# Binder notes: a PAS domain-containing protein from Kordiimonas

The most distinctive residue of this site is an isoleucine near the start of the target chain. It is greasy, it lies in a strand, and three separate binder side chains rest on it in the starting design. The target is a PAS domain-containing protein from Kordiimonas, and the binder is a 71-residue minibinder. Everything here, structures and binding outcomes alike, was computed from predicted interfaces; nothing has been measured.

Target sequence: MSSFPRDISAKIQHSLAEFSVSDVNSGNRDLLGPEASWLYDYAYRNVPTGGVPMRADLEPNDMKHLLPDVMILEPEIENGSLADIKIRLAGSRMTSFYGPVSGASLRSLNNATVVDRGFKCVAAVLTSGQPVLGHSVKMSADLPYFQVTLLFIPLVDENGKIDQIFAHFSAAPERD

Starting binder sequence: SEIYNVNVEITITDNSEDDAKLRLRVTLVGAGMTKELDFSLAPGESKTFLISFLTDPKYVDSPIVIDIEDR

Co-folded model of the target and the binder:
């Protein structure tokens, strides 16, 4: 039996389908695989409650096992709205699949679904200031159950402004 | 035995003119599993939460109970 406070409404879906975007929370941490879960704990290891990590606090040597599957993204805001996303750095698995994309717009990726999901997740990070995950399930008659989970962690500059996002991709695109 | 995801996507809206400090509680009844989440909404704001239960496939169709309370 469900109950809500006065003037609070909820729209509820019970679904296995489609791409979902949510703040990382105690109810969805299980969706992060071991690498993404480790990255989340690592990024926030020295961050006070309610704070946001700085890029300078992330040491590449601590994260060598993750680096192939990451991107550093730089949102571009025009007139108060997210206008574009620049790829500042892409891990080796990402560049093997998409080519040399460092310095390019996320819109330049030849995959409209990836672009749309990236924009949704980055927008969510900018709105909440919180780490965000994106999750989908891909099912077919010929293939086993397959999950995709994306983790987006905000990074602040010295002024406390979110100027970059550290993105981890739990399933890399197939190269061969 | 296999483990299966039961995913619940919930969009919660504050339709008042006041800030709300809230607690979400989601229960997968048949499995006896409960998850809680504290959050806040500004007036007119909506937030969407994904809640996931890793459970036995026999609980996939179990009733979902959603409770929201002031905190």

That isoleucine is the target's I8, touched at the start by the binder's D14, L22 and I68. Around it, the binder's first strand paired backbone to backbone with the target's S9, K11 and Q13, and its last strand lay along the target's S2, S3 and F4. On the other side, the binder's K35 formed a salt bridge with the target's D30, while L50 and S52 sat against the target's L31. Each step below was compared with the baseline, meaning the best design up to that point.

1. The first step combined three swaps, D14E, S16T and L54I. In the starting design, D14 on the first strand lay against the target's I8, S16 in the following loop against D7, and L54 on the fourth strand against D30. The triple variant was a poorer predicted binder, so the baseline stayed as it was. The model did not settle on a trustworthy pose, so there are no new contacts to read. All three swaps were conservative, and nothing shows which of them mattered.

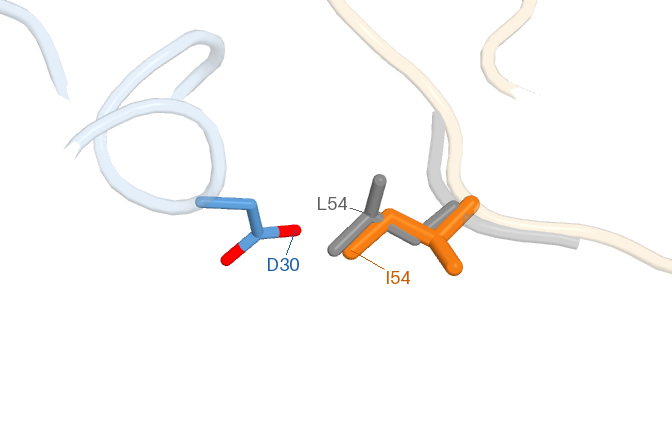
Close-up of L54I near the target's D30, with the variant laid onto the earlier design's pose; the old side chain is gray, the new one orange and the target's residues blue. Each close-up shows one of several predicted models, with close polar atoms joined by dashes; the text follows the consensus of the predictions, so the two can differ.

2. Next came a single swap, S52R. S52, on the binder's fourth strand, shared a backbone-to-backbone hydrogen bond with the target's G27 and rested on L31. With arginine there, the modelled interaction got weaker, and the baseline was kept. No reliable placement of R52 came out of the modelling. A likely reason is that a long, charged side chain is a poor partner for the greasy L31.

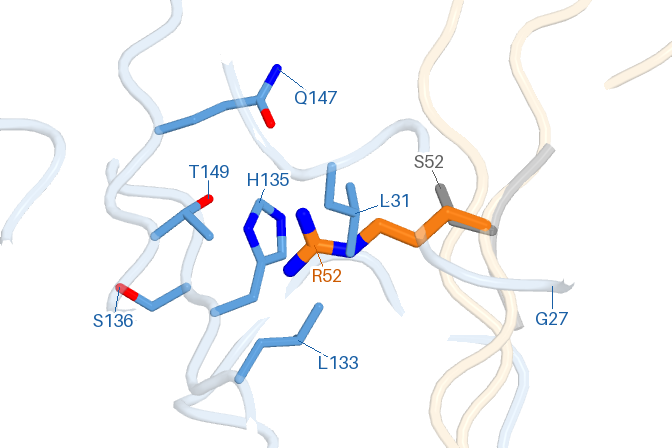
Close-up of S52R with the variant laid onto the earlier design's pose, showing the target's G27, L31, L133, H135, S136, Q147 and T149.

3. This step paired Y4W with L50I. Y4, on the binder's first strand, only grazed the target's Y145. L50, on the fourth, sat against the target's S20 and L31, and its backbone hydrogen-bonded to S22 and N28. Predicted affinity fell, and neither swap was carried forward. The pose was again uncertain, and because both swaps kept the general character of the side chain, the contacts do not explain the drop.

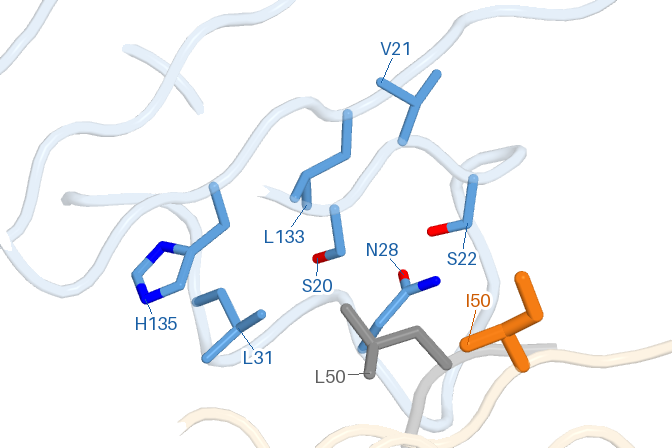
Close-up of L50I, showing the target's S20, V21, S22, N28, L31, L133 and H135.

4. The swaps here were D14N and S62D. D14 still lay against the target's I8, while S62, in a loop, had no steady contact with the target. The pair was predicted to bind more tightly than the baseline and became the new one. N14 kept its place on I8, and D62 still touched nothing steadily. Removing a negative charge beside a greasy isoleucine may have helped, but the two swaps were not tested apart.

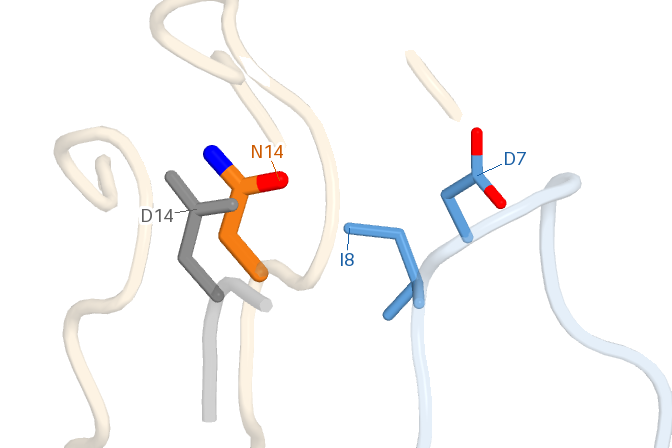
Close-up of D14N, showing the target's D7 and I8.

5. Step five joined L54E and I68P. L54 rested on the target's D30. I68, on the binder's last strand, paired backbone to backbone with S3 and covered F4, P5 and I8. The modelled interaction got far weaker, and the baseline held. No dependable pose emerged for either new residue. Glutamate would probably have brought a negative charge towards the like-charged D30, though the share due to each swap is unknown.

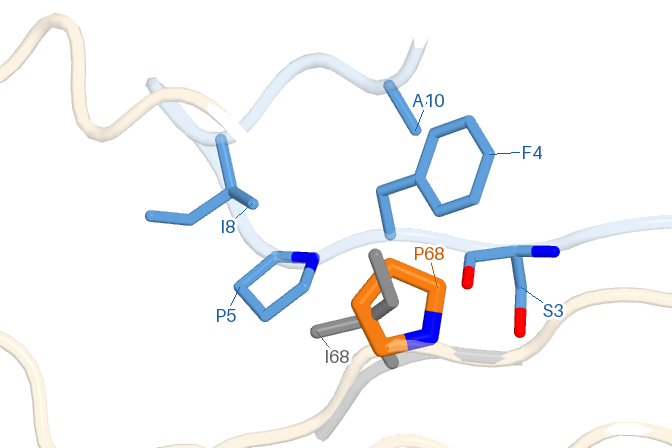
Close-up of I68P with the variant laid onto the earlier design's pose, showing the target's S3, F4, P5, I8 and A10.

6. Two greasy residues were exchanged for others, L22F and I66L. L22, on the second strand, touched the target's I8. I66, on the last, made backbone hydrogen bonds to S2 and S3 and lay against F4 and I12. The result was a poorer predicted binder, and both swaps were dropped. F22 spread over the target's P5, R6 and I8, and L66 kept every contact I66 had made. Elsewhere, hydrogen bonds were traded: the binder's N5 left Q147 for the backbone of H135, N7 gained S20 as E9 lost it, E36 gained a backbone pairing with G27, and N15 lost its side-chain bond to the backbone of D7. This mixed picture does not account for the outcome.

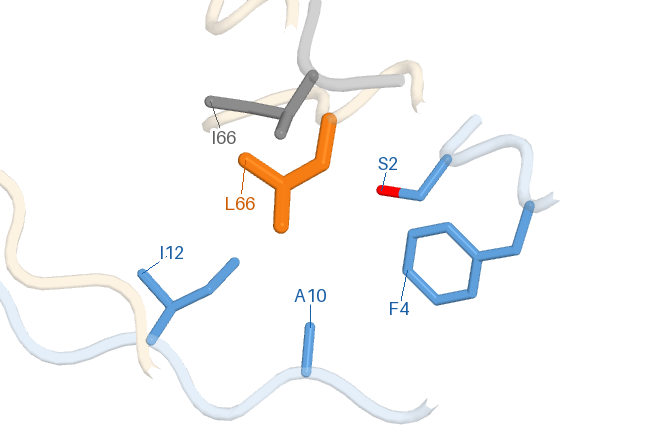
Close-up of I66L, showing the target's S2, F4, A10 and I12.

7. Three swaps followed, Y4F, I66V and I68L. In the current baseline, Y4 lay against the target's E174, I66 held S2, S3, F4 and I12, and I68 held S3, F4, P5 and I8. Predicted affinity fell, and the baseline was unchanged. The new phenylalanine merely skimmed the target's M139 and Y145, V66 kept only I12, and L68 had little more than a glancing touch on I8 and A10. The lost grip on the target's first residues fits the weaker prediction, though no single swap can be blamed.

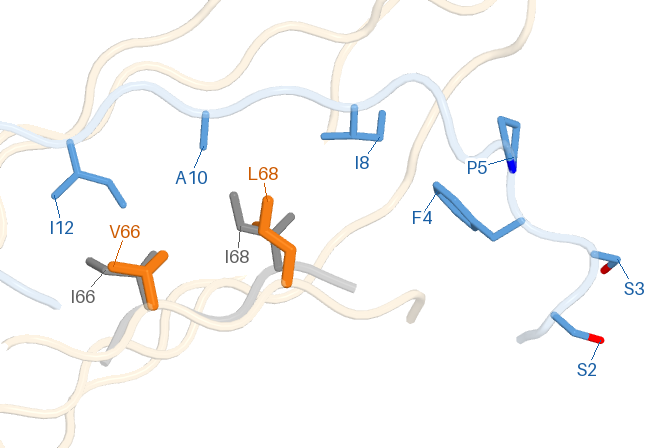
Close-up of I68L and I66V, showing the target's S2, S3, F4, P5, I8, A10 and I12.

8. This step made N14R, N15H and S52R together. N14 sat on the target's I8. N15, in the loop after the first strand, paired with D7 through its backbone, reached the backbone of D7 and also S9 with its side chain, and rested on D7. S52 held G27 and L31 as before. The variant was predicted to bind far more weakly, and nothing was kept. The pose could not be trusted. Arginine beside the greasy L31 is again a plausible part of the problem, but the other two swaps cannot be judged from this result.

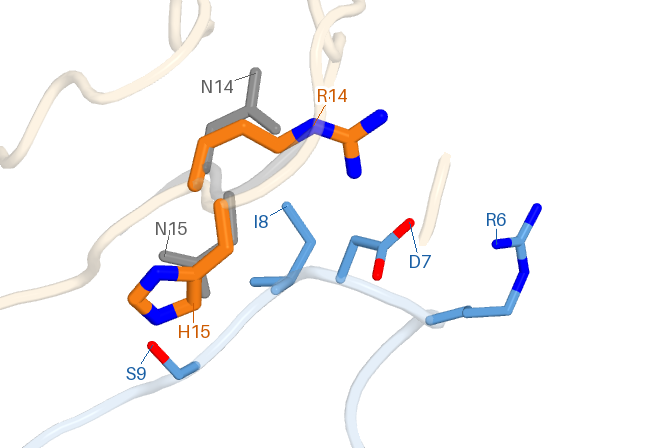
Close-up of N15H and N14R with the variant laid onto the earlier design's pose, showing the target's R6, D7, I8 and S9.

9. N15H returned, this time with I68L. The old residues were N15, with its hydrogen bonds to the target's D7 and S9, and I68, with its backbone pairing to S3 and its cover over F4, P5 and I8. Modelled binding dropped sharply, leaving the baseline in place. Neither new side chain had a reliable position. Histidine is bulkier than asparagine and may not fit where N15 made its bonds, but the pairing with I68L leaves that open.

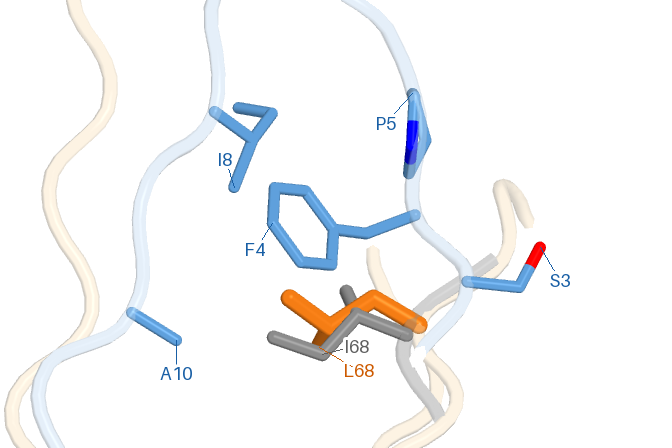
Close-up of I68L, showing the target's S3, F4, P5, I8 and A10.

10. Y4W was then tried alone. Y4 lay against the target's E174, near the end of the target chain. The variant was a much poorer predicted binder, and the baseline stayed. The model gave no firm pose for W4. Both residues are aromatic, and the contacts offer no explanation for so large a fall.

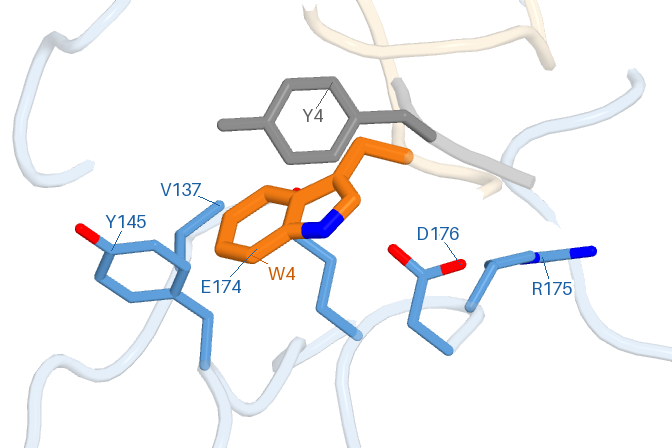
Close-up of Y4W with the variant laid onto the earlier design's pose, showing the target's V137, Y145, E174, R175 and D176.

11. E9R, I51L and V65I came as a set. E9, on the first strand, paired backbone to backbone with the target's Q13 and hydrogen-bonded to S20; I51, on the fourth, lay against G27; V65, on the last, just reached M1 and S2. Predicted affinity fell steeply, and none of the three was retained. No contacts could be read with confidence. Only E9R altered charge, but no variant separates it from its companions.

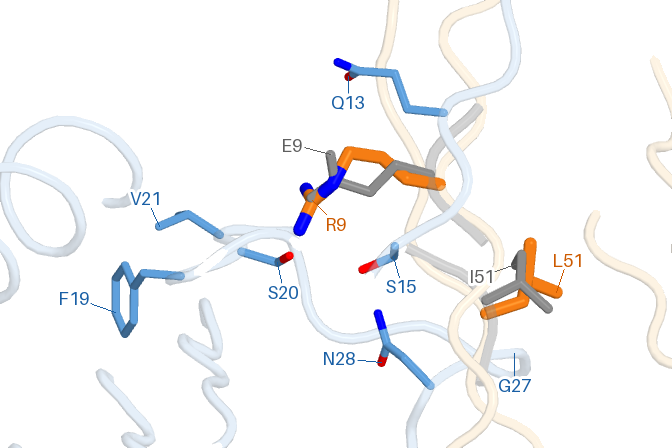
Close-up of E9R and I51L with the variant laid onto the earlier design's pose, showing the target's Q13, S15, F19, S20, V21, G27 and N28.

12. The next swap was E2R. E2, in the loop at the start of the binder, had no steady contact with the target. Even so, the modelled interaction got far weaker, and the baseline remained. The pose was too uncertain to interpret. One possibility is repulsion between the new positive charge and the target's R175, which the binder's neighbouring S1 and I3 touched.

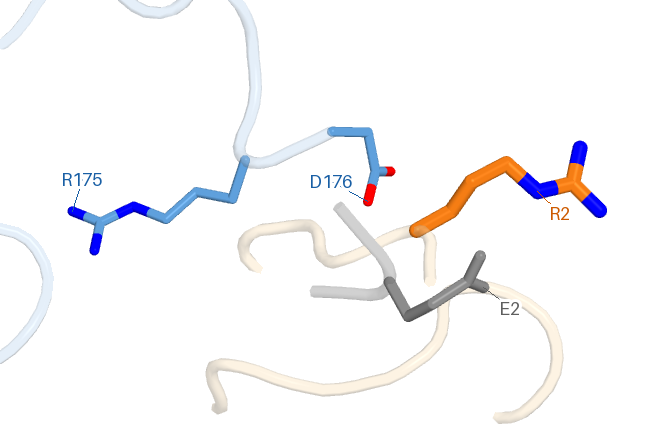
Close-up of E2R with the variant laid onto the earlier design's pose, showing the target's R175 and D176.

13. The same loop was changed again with S1L and E2P. S1 brushed the target's R175, and E2 touched nothing steadily. Together they gave a poorer predicted binder, and the baseline was not replaced. L1 now grazed the target's D176, P2 lay against that same residue, and the binder's V65 settled on M1. Greasy side chains gain little from a charged aspartate, which may be why the added contacts did not help.

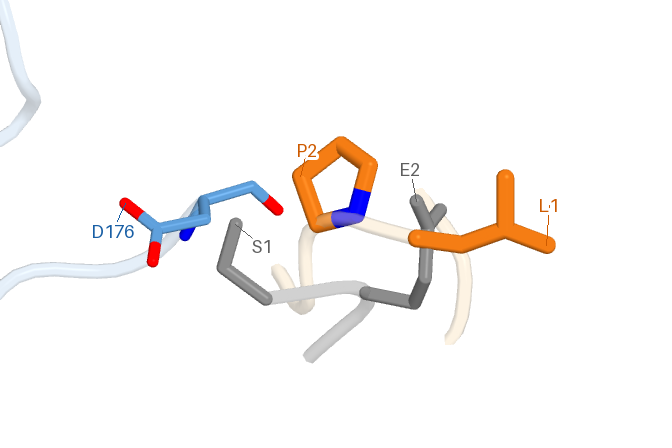
Close-up of E2P and S1L, showing the target's D176.

14. I68A tested the last strand with one swap. I68 paired with the target's S3 through its backbone and covered F4, P5 and I8. Alanine was predicted to bind far more weakly, so I68 stayed in the baseline. No sound pose was available. Alanine's small side chain probably leaves much of that greasy patch uncovered.

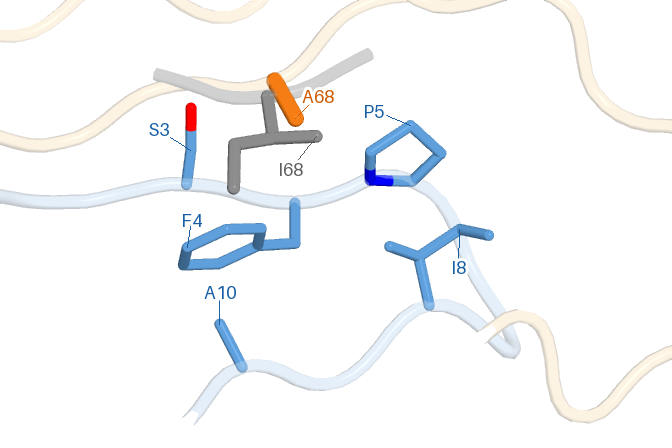
Close-up of I68A, showing the target's S3, F4, P5, I8 and A10.

15. Two tyrosines were brought in by S1Y and I3Y. S1 skimmed the target's R175, and I3 rested on it more fully. Predicted affinity fell by a large margin, and the baseline was untouched. The modelling left both tyrosines without a clear position, and the earlier contacts do not show why the loss was so large.

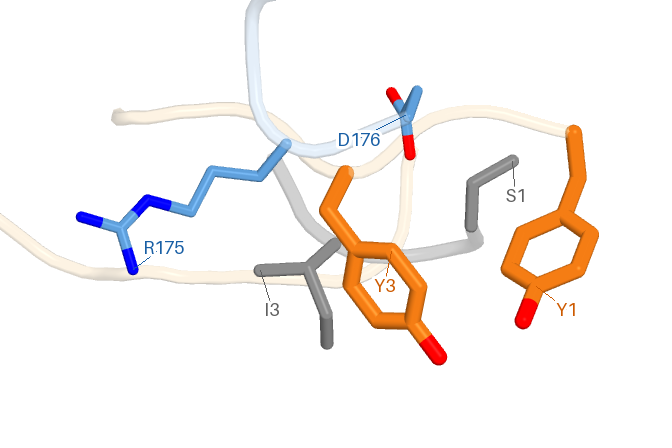
Close-up of I3Y and S1Y with the variant laid onto the earlier design's pose, showing the target's R175 and D176.

16. Step sixteen combined Y4W, S52I and I68N. Y4 touched the target's E174, S52 paired with G27 and sat on L31, and I68 held S3, F4, P5 and I8. The triple variant was predicted to bind far more tightly and became the new baseline. W4 lay over the target's L16, A17 and E18, I52 covered S20 and L31, and N68 stayed on F4 and P5. The binder's N5 also gained a backbone pairing with A17 and a hydrogen bond to S20, while bonds from N5 to Q147, E9 to S20 and K35 to the backbone of G27 were lost. Isoleucine against the greasy L31 is a sensible match, but the gain belongs to the three swaps together.

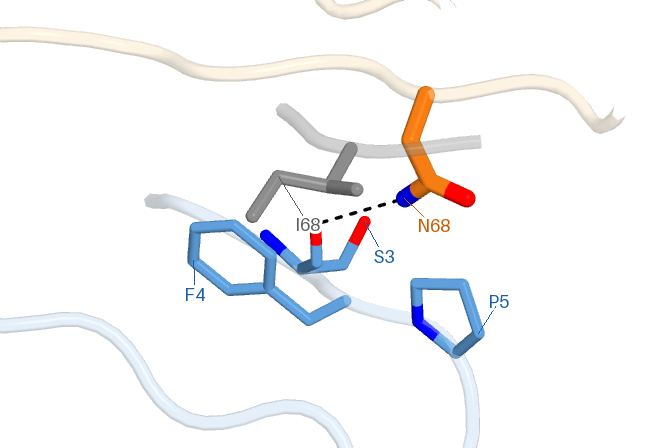
Close-up of I68N with the old binder laid onto the new pose, showing the target's S3, F4 and P5.

17. I12F was a single swap on the first strand. I12 had only light contact with the target's I8, S9 and A10. Phenylalanine made a better predicted binder, and it was carried forward. F12 lay firmly against I8 and A10, even though N15 lost its packing against D7, I64 its backbone bond to S2, and V65 its touch on M1. The larger aromatic ring probably covers more of the greasy surface.

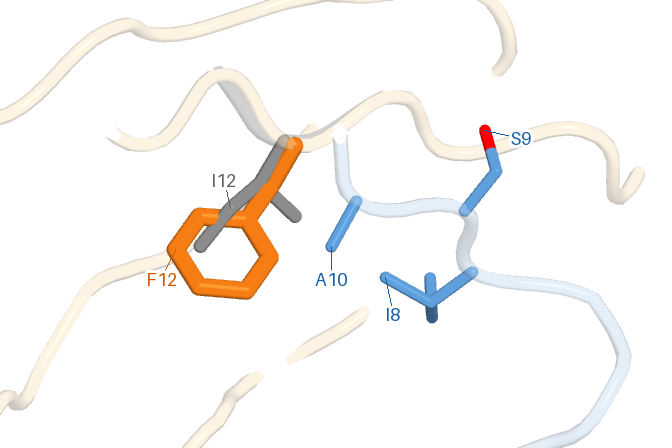
Close-up of I12F, showing the target's I8, S9 and A10.

18. N5Q changed a residue that had become well connected. N5 paired with the target's A17 through its backbone, hydrogen-bonded to S20, and reached the backbone of H135 with its side chain. The swap was predicted to bind much more weakly, and N5 was kept. Q5 had no dependable pose. Since the two residues are equally polar, the longer side chain of glutamine is the likely difficulty.

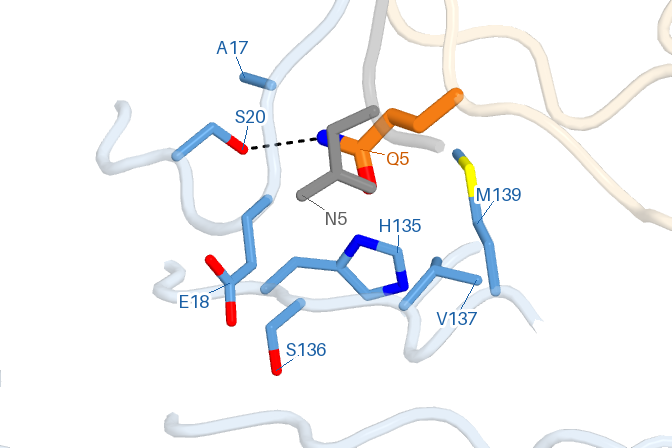
Close-up of N5Q, showing the target's A17, E18, S20, H135, S136, V137 and M139.

The best design overall was the one reached at step 17. It carries Y4W, I12F, D14N, S52I, S62D and I68N, and is predicted to bind far more tightly than the starting design.

Final binder sequence: SEIWNVNVEITFTNNSEDDAKLRLRVTLVGAGMTKELDFSLAPGESKTFLIIFLTDPKYVDDPIVIDNEDR

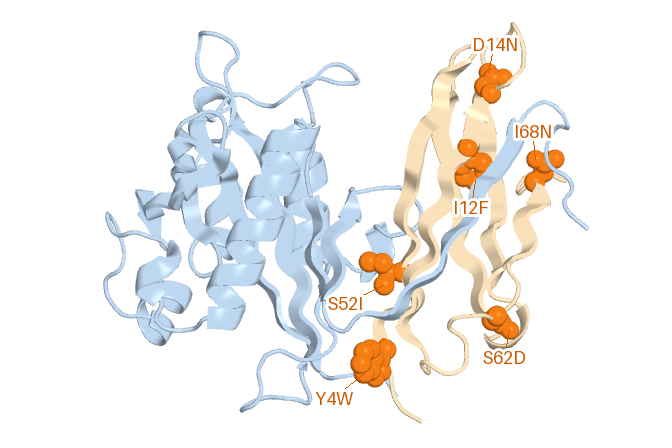
The whole final complex, with the target in pale blue, the binder in pale orange, and the side chains that differ from the start as orange spheres.

**What this target wants from a binder**

The predictions favor a binder whose first strand runs along the target's strand from I8 to A17, mixing greasy and small polar side chains. Position 12 suits a large aromatic, the clearest lesson here because I12F was tested alone. Position 5 wants asparagine, as the longer glutamine was predicted to be much worse. Position 14 seems to prefer an uncharged asparagine against I8, and N15 is best left to its bonds with D7 and S9, though the swaps at both were always tested in company.

On the fourth strand, position 52 faces the target's L31 and favors a greasy side chain; arginine did poorly there, alone and in combination, while isoleucine appeared only within a successful trio. Position 68 needs enough side chain to cover F4 and P5. Alanine was clearly unfavorable, and asparagine worked alongside W4 and I52. Tryptophan at position 4 depends on its setting: alone it was predicted to be much worse, yet it belonged to the trio that gained most. The salt bridge between the binder's K35 and the target's D30 lasted into the final design and is worth keeping, though it was never tested.

What to avoid is arginine facing L31, a shortened side chain at position 68, and casual changes to the binder's first three residues, where every variant was predicted to bind more weakly.